Scientist: The target is PurS, a subunit of phosphoribosylformylglycinamidine synthase from Chloroflexota: MTRKDGKTKGQEPGKKEKGQKAKHEQGAEAPREFLARVYVSLKPTVNDPEGLAIANALGSLGFGTVQGVRSGKYFQVRLAAEDAKAAAEQVDQMCSRLLANPVIETYEFELEKAR

The starting design is a 66-residue minibinder: SRDEESDDDDHERGRPQDTIDQQFAGMSDEEIIEAQNVRADRYGYSPEERKYFLDEAREHIRKRNQ

The two are predicted to dock like this:
């Protein structure tokens, strides 16, 4: 928590170079940081053997109301950017060039500014 | 907006990208093929999986160039 988590405020790091104050240095000296929560899902027509295996396992554990399970990938990408639009463009490129395979997957993401 | 540049992270939502057309729209045909090869390397696709994903990407490319 006190490590990088300063959500209670600690001094979140970042920046040091100039040592100080940068823009939101009022308690943390970091450039603009963003967290992207990326959700990658299989397209509905794509087979999902892992989801089927998980659904079967849930039924064996007694969750008999489960009608199906679809698996996917979740990434948290932390990045620095000048503003939210720049961050979103970068994350979109990361998804389209690597994180999601457009032949079988779709993606969406949410971007949070760490201020 | 408080009269700043508005770009202050006003929004943090990405657009849903549901179709292969949307996902490949900003990429050239060559970039599409490269991306599939990079994924195959990073995710360890078998040679058959790599071929399947490349074939599907090429078919998409042919359709969008008709």
């Amino acid at each position: 928590m006190t490590r990088k988590d300063g959500k209670t405020k600690g001094q979140e790091p970042g920046k040091k170079e100039k040592g100080q104050k940068a823009k939101h240095e009022q308690g943390a000296e970091a450039p603009r940081e963003f967290l992207a929560r990326v959700y990658v899902s299989l397209k509905p027509t794509v087979n999902d053997p892992e989801g089927l295996a998980i659904a079967n396992a849930l039924g064996s554990l007694g969750f008999g109301t489960v009608q199906g399970v679809r698996s996917g990938k979740y990434f948290q990408v932390r990045l620095a950017a000048e503003d939210a639009k720049a961050a979103a463009e970068q994350v979109d490129q990361m998804c389209s060039r690597l994180l999601a395979n457009p032949v079988i997957e779709t993606y969406e993401f949410e971007l949070e500014k760490a201020r | 907006s408080r009269d700043e540049e508005s770009d202050d992270d006003d929004h943090e939502r990405g657009r849903p990208q549901d179709t292969i057309d949307q996902q490949f729209a900003g990429m050239s045909d060559e970039e599409i093929i490269e991306a599939q090869n990079v994924r195959a390397d990073r995710y360890g696709y078998s040679p058959e999986e790599r071929k399947y994903f490349l074939d599907e990407a090429r078919e998409h490319i042919r359709k969008r160039n008709q």

Where do they meet?

Colleague: A binder strand pairs with the target's strand around F109 and L111, while the binder's helices surround target residues S96 to I104, mostly a loop. All structures and outcomes here are computed predictions, not measurements. Each trial is compared with the template, the best design so far.

Scientist: Is I20→Y + R39→M + E56→M good or bad for binding?

Colleague: Very bad, by prediction. Binder I20 and E56 touch target V103, and binder R39 hydrogen-bonds to the target backbone at S96, L98 and A100. Methionine cannot supply those bonds, which may explain why the variant has no reliable placement, though any of the replacements could contribute.

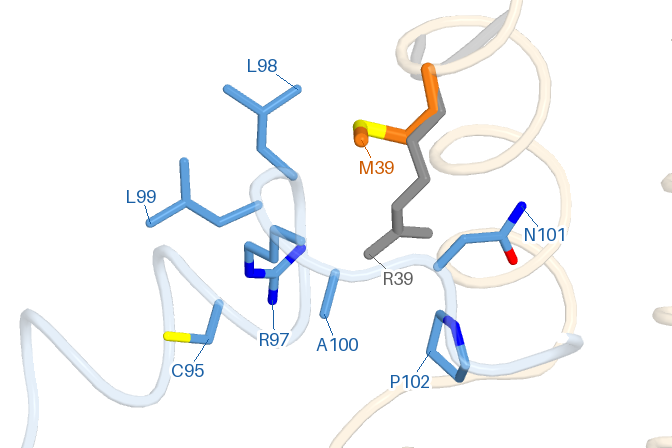
R39→M overlaid on the template's pose near target L98 and A100, with the old side chain gray, the new orange and target residues blue. Throughout, dashed lines are the polar contacts of just the one model drawn; only those that persist from model to model count as bonds in the text.

Scientist: Should I prioritize Y45→M?

Colleague: No, predicted binding falls sharply. Y45, in a binder loop, hydrogen-bonds to target N101. Methionine lacks both the hydroxyl and the ring that positions it, a plausible reason the docking becomes uncertain.

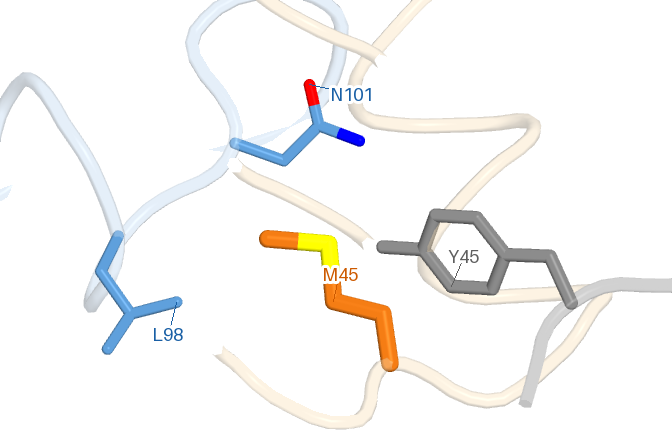
Y45→M overlaid on the template's pose, beside target L98 and N101.

Scientist: Does D10→M + E12→F + M27→T damage binding?

Colleague: It does, severely, in the model, leaving no dependable complex. Binder D10 has no steady contact, E12 pairs with target L111, and binder M27 rests against target S96 and R97. Threonine may be too short for that last job, but the effects cannot be separated.

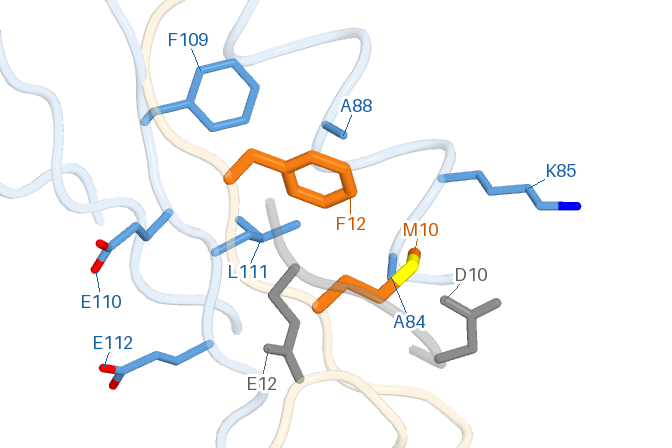
E12→F and D10→M overlaid on the template's pose, near target A84 and L111.

Scientist: Is D9→W good or bad?

Colleague: Neither, as predicted. This binder loop position grazes target A84 and K113 with either residue, so the large ring apparently finds little to grip.

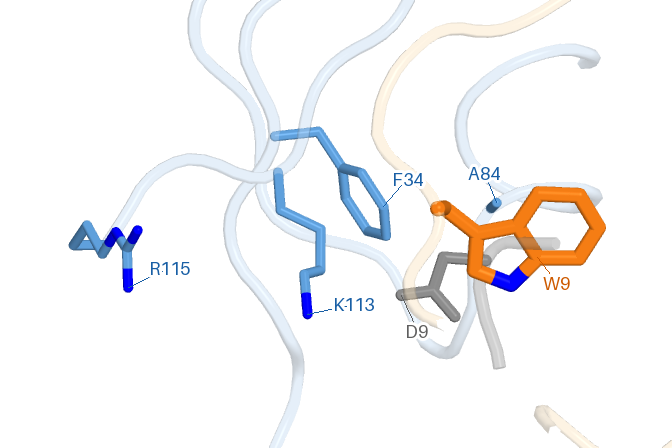
D9→W near target F34, A84 and K113.

Scientist: Does D9→H deserve priority?

Colleague: Not particularly; expected binding is about the same. Histidine makes no lasting contact. Elsewhere, binder R13 gains a salt bridge to target E110, while binder Y43 loses its hydrogen bond to target L98.

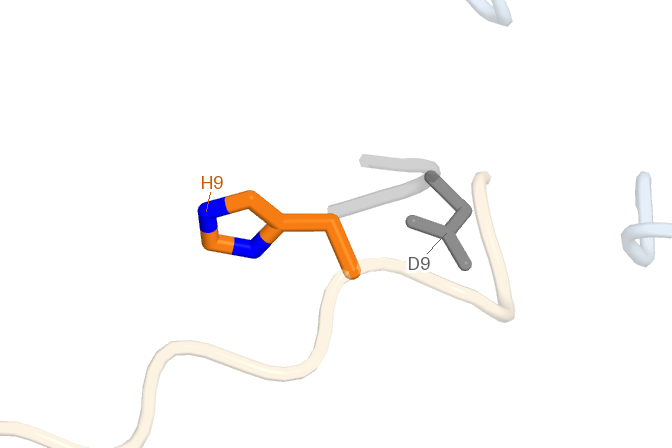
D9→H with the template overlaid on the new pose and no target residue close enough to draw.

Scientist: Assess whether Q36→L hurts binding.

Colleague: It does; modelled binding suffers greatly. Q36, in the binder's second helix, also hydrogen-bonds to target N101. Leucine is similar in size but nonpolar, and the placement becomes unreliable, suggesting that N101 needs polar partners.

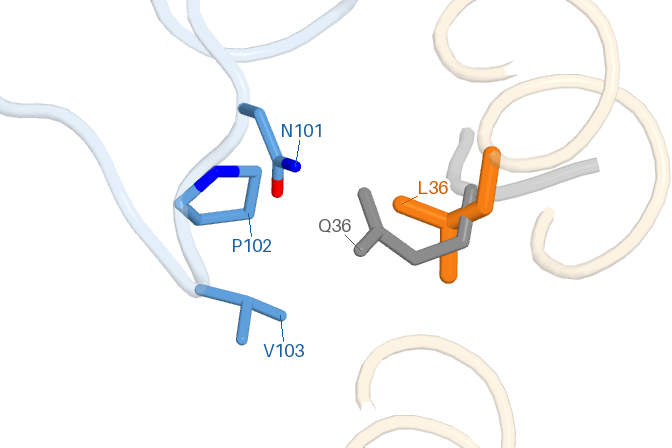
Q36→L beside target N101, P102 and V103.

Scientist: Good or bad: Y45→S?

Colleague: Very bad in the prediction, with no trustworthy docking. Serine keeps a hydroxyl but is probably too short to reach target N101. Together with methionine's result, this suggests the position needs both reach and a hydrogen-bonding tip.

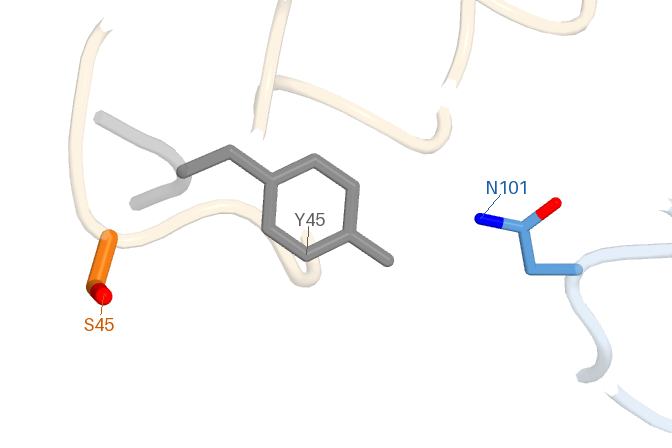
Y45→S overlaid on the template's pose, beside target N101.

Scientist: Should I prioritize D3→F + E12→V + Q23→F?

Colleague: There's no particular reason; predicted binding hardly changes. Binder position 3 still lacks a steady partner, and V12 keeps the backbone pairing with target L111. In the binder's first helix, F23 trades a hydrogen bond to target E105's backbone for broader packing around target P102 and Y107. Binder H11 gains contact with target E112, while binder Y43 loses its bond. Gains and losses may cancel.

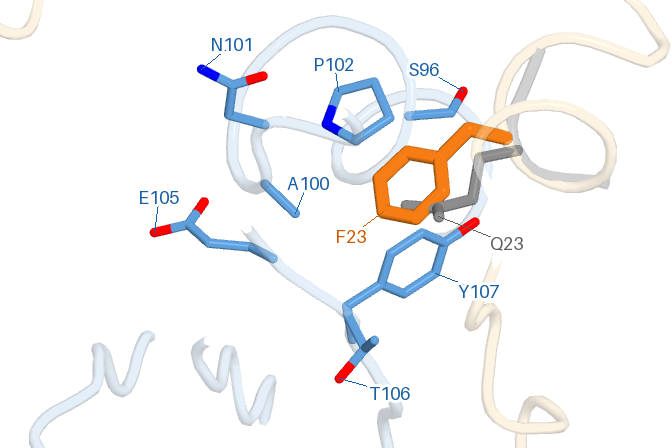
Q23→F near target S96, P102 and Y107, with the template overlaid on the new pose.

Scientist: Does T19→Y damage binding?

Colleague: Yes, computed binding suffers badly, and the pose is uncertain. T19, in the loop before the binder's first helix, only brushes target K43, so its contacts don't explain this.

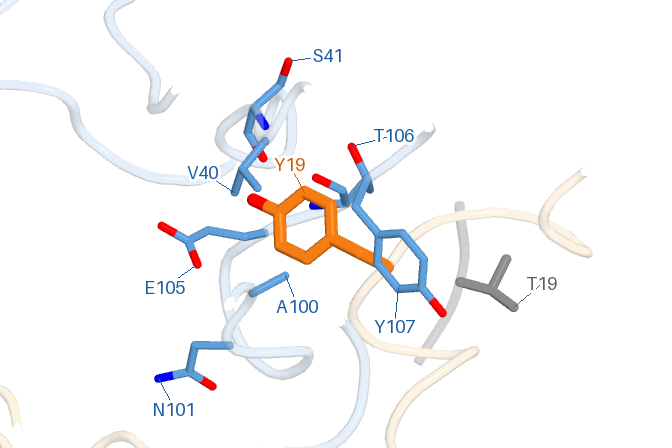
T19→Y overlaid on the template's pose, near target E105, T106 and Y107.

Scientist: Is D10→E + D18→I + F53→L good or bad?

Colleague: Predicted to be very bad, with no settled arrangement. Binder loop residues D10 and D18 make little contact, but F53, in the third helix, lies against target V103 and I104. Leucine might cover that hydrophobic patch less well, though its effect isn't isolated.

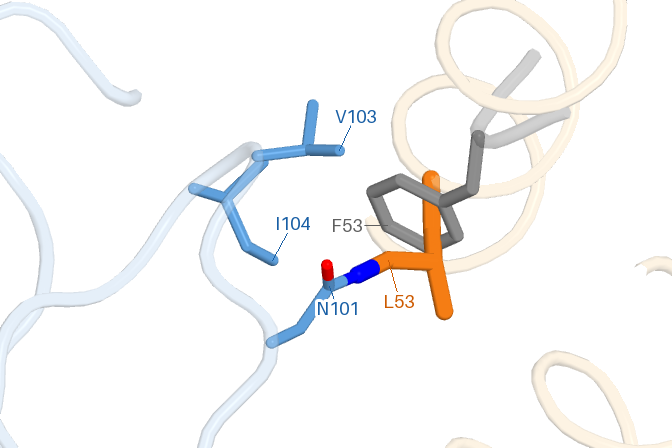
F53→L beside target N101, V103 and I104.

Scientist: Is Q23→Y worth prioritizing?

Colleague: No, expected binding drops steeply, and the binder cannot be placed reliably. Its Q23 touches target P102 and Y107 and bonds to target E105. Phenylalanine is tolerated here alongside other replacements, so bulk alone is a doubtful explanation; the extra hydroxyl or the absence of those companions may matter.

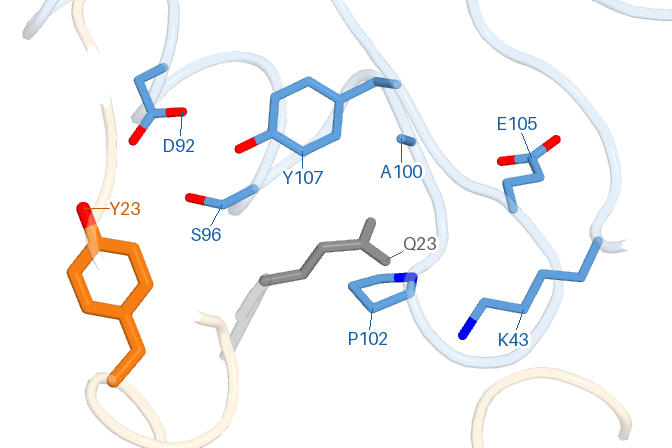
Q23→Y overlaid on the template's pose, near target P102, E105 and Y107.

Scientist: Assess whether Y43→E damages binding.

Colleague: It does, heavily, by prediction, and the docking becomes doubtful. Y43, in the binder's second helix, bonds to target L98's backbone. Other variants lose that bond without harm, so the missing ring or new charge is a likelier cause.

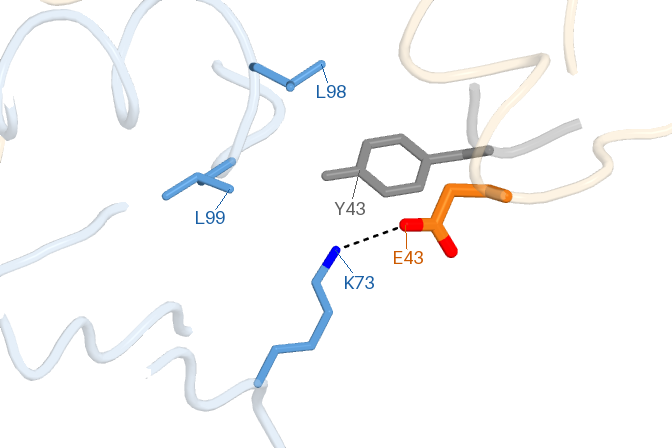
Y43→E near target K73, L98 and L99.

Scientist: Good or bad: D18→Y?

Colleague: Very bad, in the model, with no convincing complex. Binder D18 only skims target K43 and T106, which doesn't account for the loss. Like neighbouring T19, it may help shape the binder's loop.

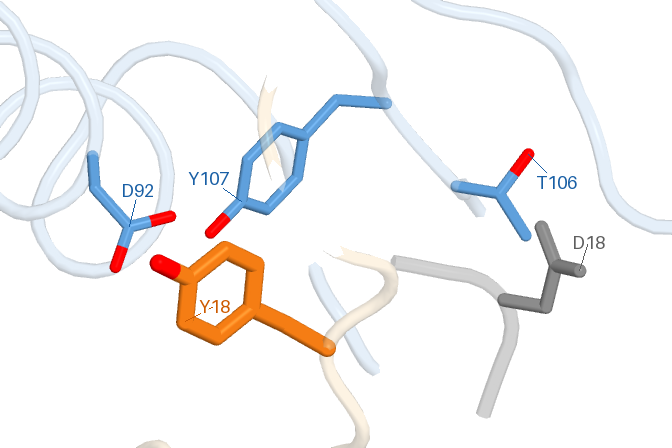
D18→Y overlaid on the template's pose, near target D92, T106 and Y107.

Scientist: Should I prioritize D9→G + E12→V + F24→Y?

Colleague: Yes, predicted binding rises, and this becomes the template. Binder G9 has no steady contact, while V12 and Y24 keep their respective target partners, L111 and P102. Binder R13 gains a salt bridge to target E110 and binder P16 meets target E108, though binder R39 stops touching target R97. Valine suits strands and glycine frees loops, so the strand may settle better, but no single replacement earns the credit.

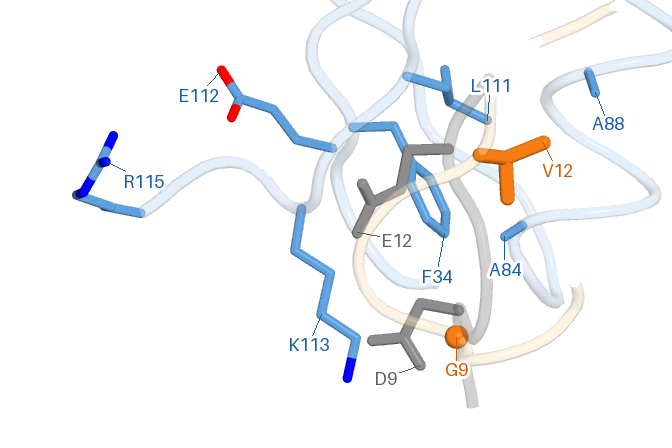
E12→V and D9→G near target A84, L111 and K113.

Scientist: Does Q17→V damage binding?

Colleague: It doesn't; modelled binding improves, and V17 joins the template. This binder loop residue keeps its backbone bond and packing with target Y107, and branched valine may steady an extended backbone. Binder Q23 also shifts its hydrogen bonding from the target backbone at E105 to S96 and A100.

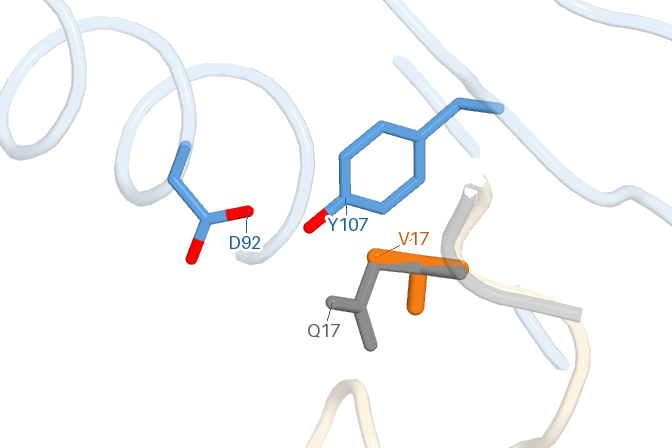
Q17→V beside target D92 and Y107.

Scientist: Is R13→W good or bad?

Colleague: Bad, by prediction, so R13 stays in the binder's strand. Tryptophan still lies against target E110 but loses the salt bridge, suggesting that charge matters more than bulk here.

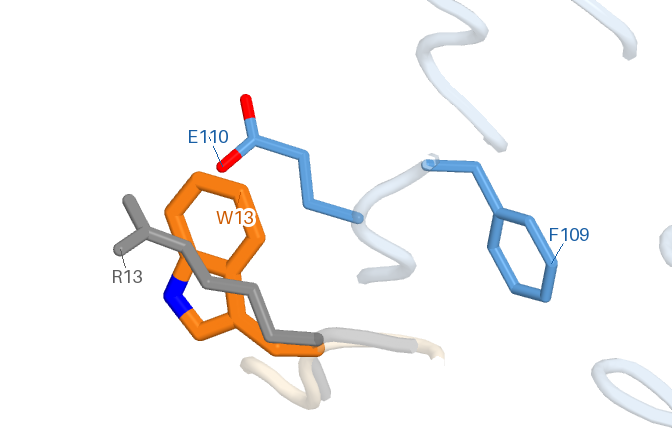
R13→W beside target F109 and E110.

Scientist: Should D3→Y be a priority?

Colleague: Yes, expected binding rises, and the template takes Y3. In the binder's first strand, aspartate has no stable partner, whereas tyrosine nestles against target A88, D92 and F109 and hydrogen-bonds to D92. Binder R2 also gains a salt bridge to that aspartate. Phenylalanine makes no steady contact here, hinting that the hydroxyl matters, although that variant differs elsewhere too.

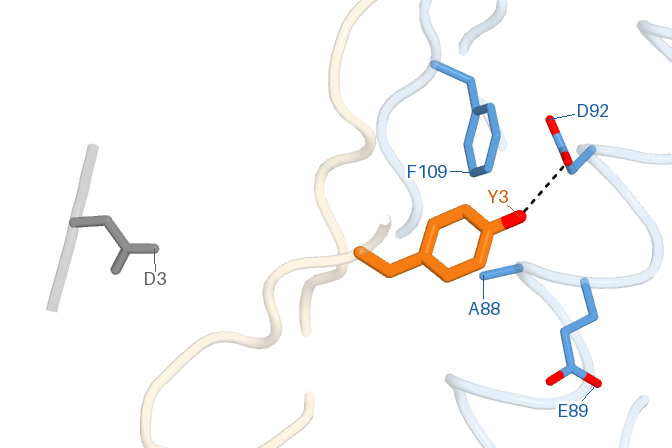
D3→Y near target A88, D92 and F109, with the previous template overlaid on the new pose.

Scientist: Assess whether E5→W + P16→V + E31→G damages binding.

Colleague: It does; predicted binding suffers greatly, so the template stands. Binder W5 gains packing against target A84 and K85, but binder G31 loses the salt bridge to target R97. Binder position 16 moves from target E108 to Y107, while binder V17 loses its hold on Y107. Removing proline may disturb the pairing, and glycine may loosen the second helix; neither effect is isolated.

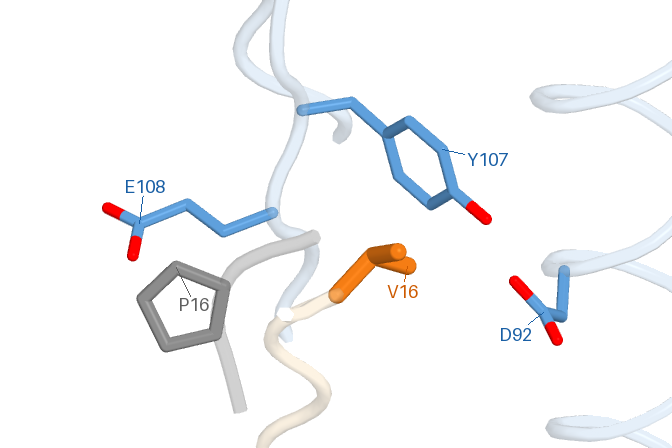
P16→V near target D92, Y107 and E108.

Scientist: Which design is best overall?

Colleague: The one carrying D3→Y + D9→G + E12→V + Q17→V + F24→Y, predicted to bind far better than the start, with a confidently modelled interface: SRYEESDDGDHVRGRPVDTIDQQYAGMSDEEIIEAQNVRADRYGYSPEERKYFLDEAREHIRKRNQ

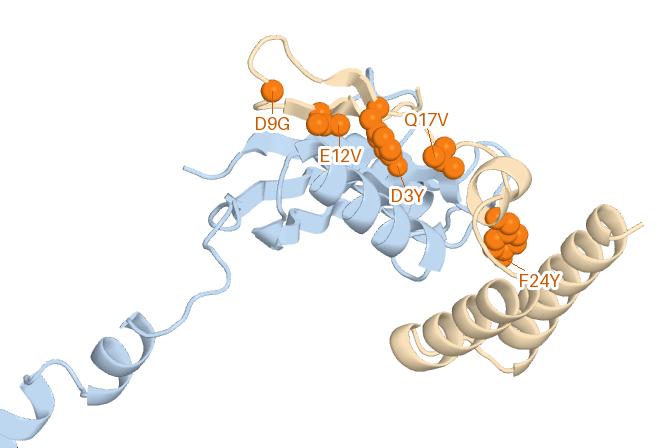
The final complex, with the target pale blue, the binder pale orange and side chains that differ from the start as orange spheres.

Scientist: What does this target want from a binder?

Colleague: The predictions favor backbone pairing from binder D10, V12, G14 and V17 to target K113, L111, F109 and Y107. Alongside, they favor a positive charge at binder position 13 for target E110, and tyrosine at binder position 3, with R2, for target D92.

At the target's loop, they favor hydrogen-bonding partners for N101, namely binder Q36 and Y45. The best design also keeps binder R39 against that loop's backbone, hydrophobic I20 and F53 over target P102 to I104, and acidic binder E31 opposite target R97, though the evidence for these comes from combined replacements.

They disfavor losing the bonds to target N101, putting glutamate at binder position 43, or placing tyrosine at binder positions 18, 19 or 23. Even a residue with little target contact can be costly to replace.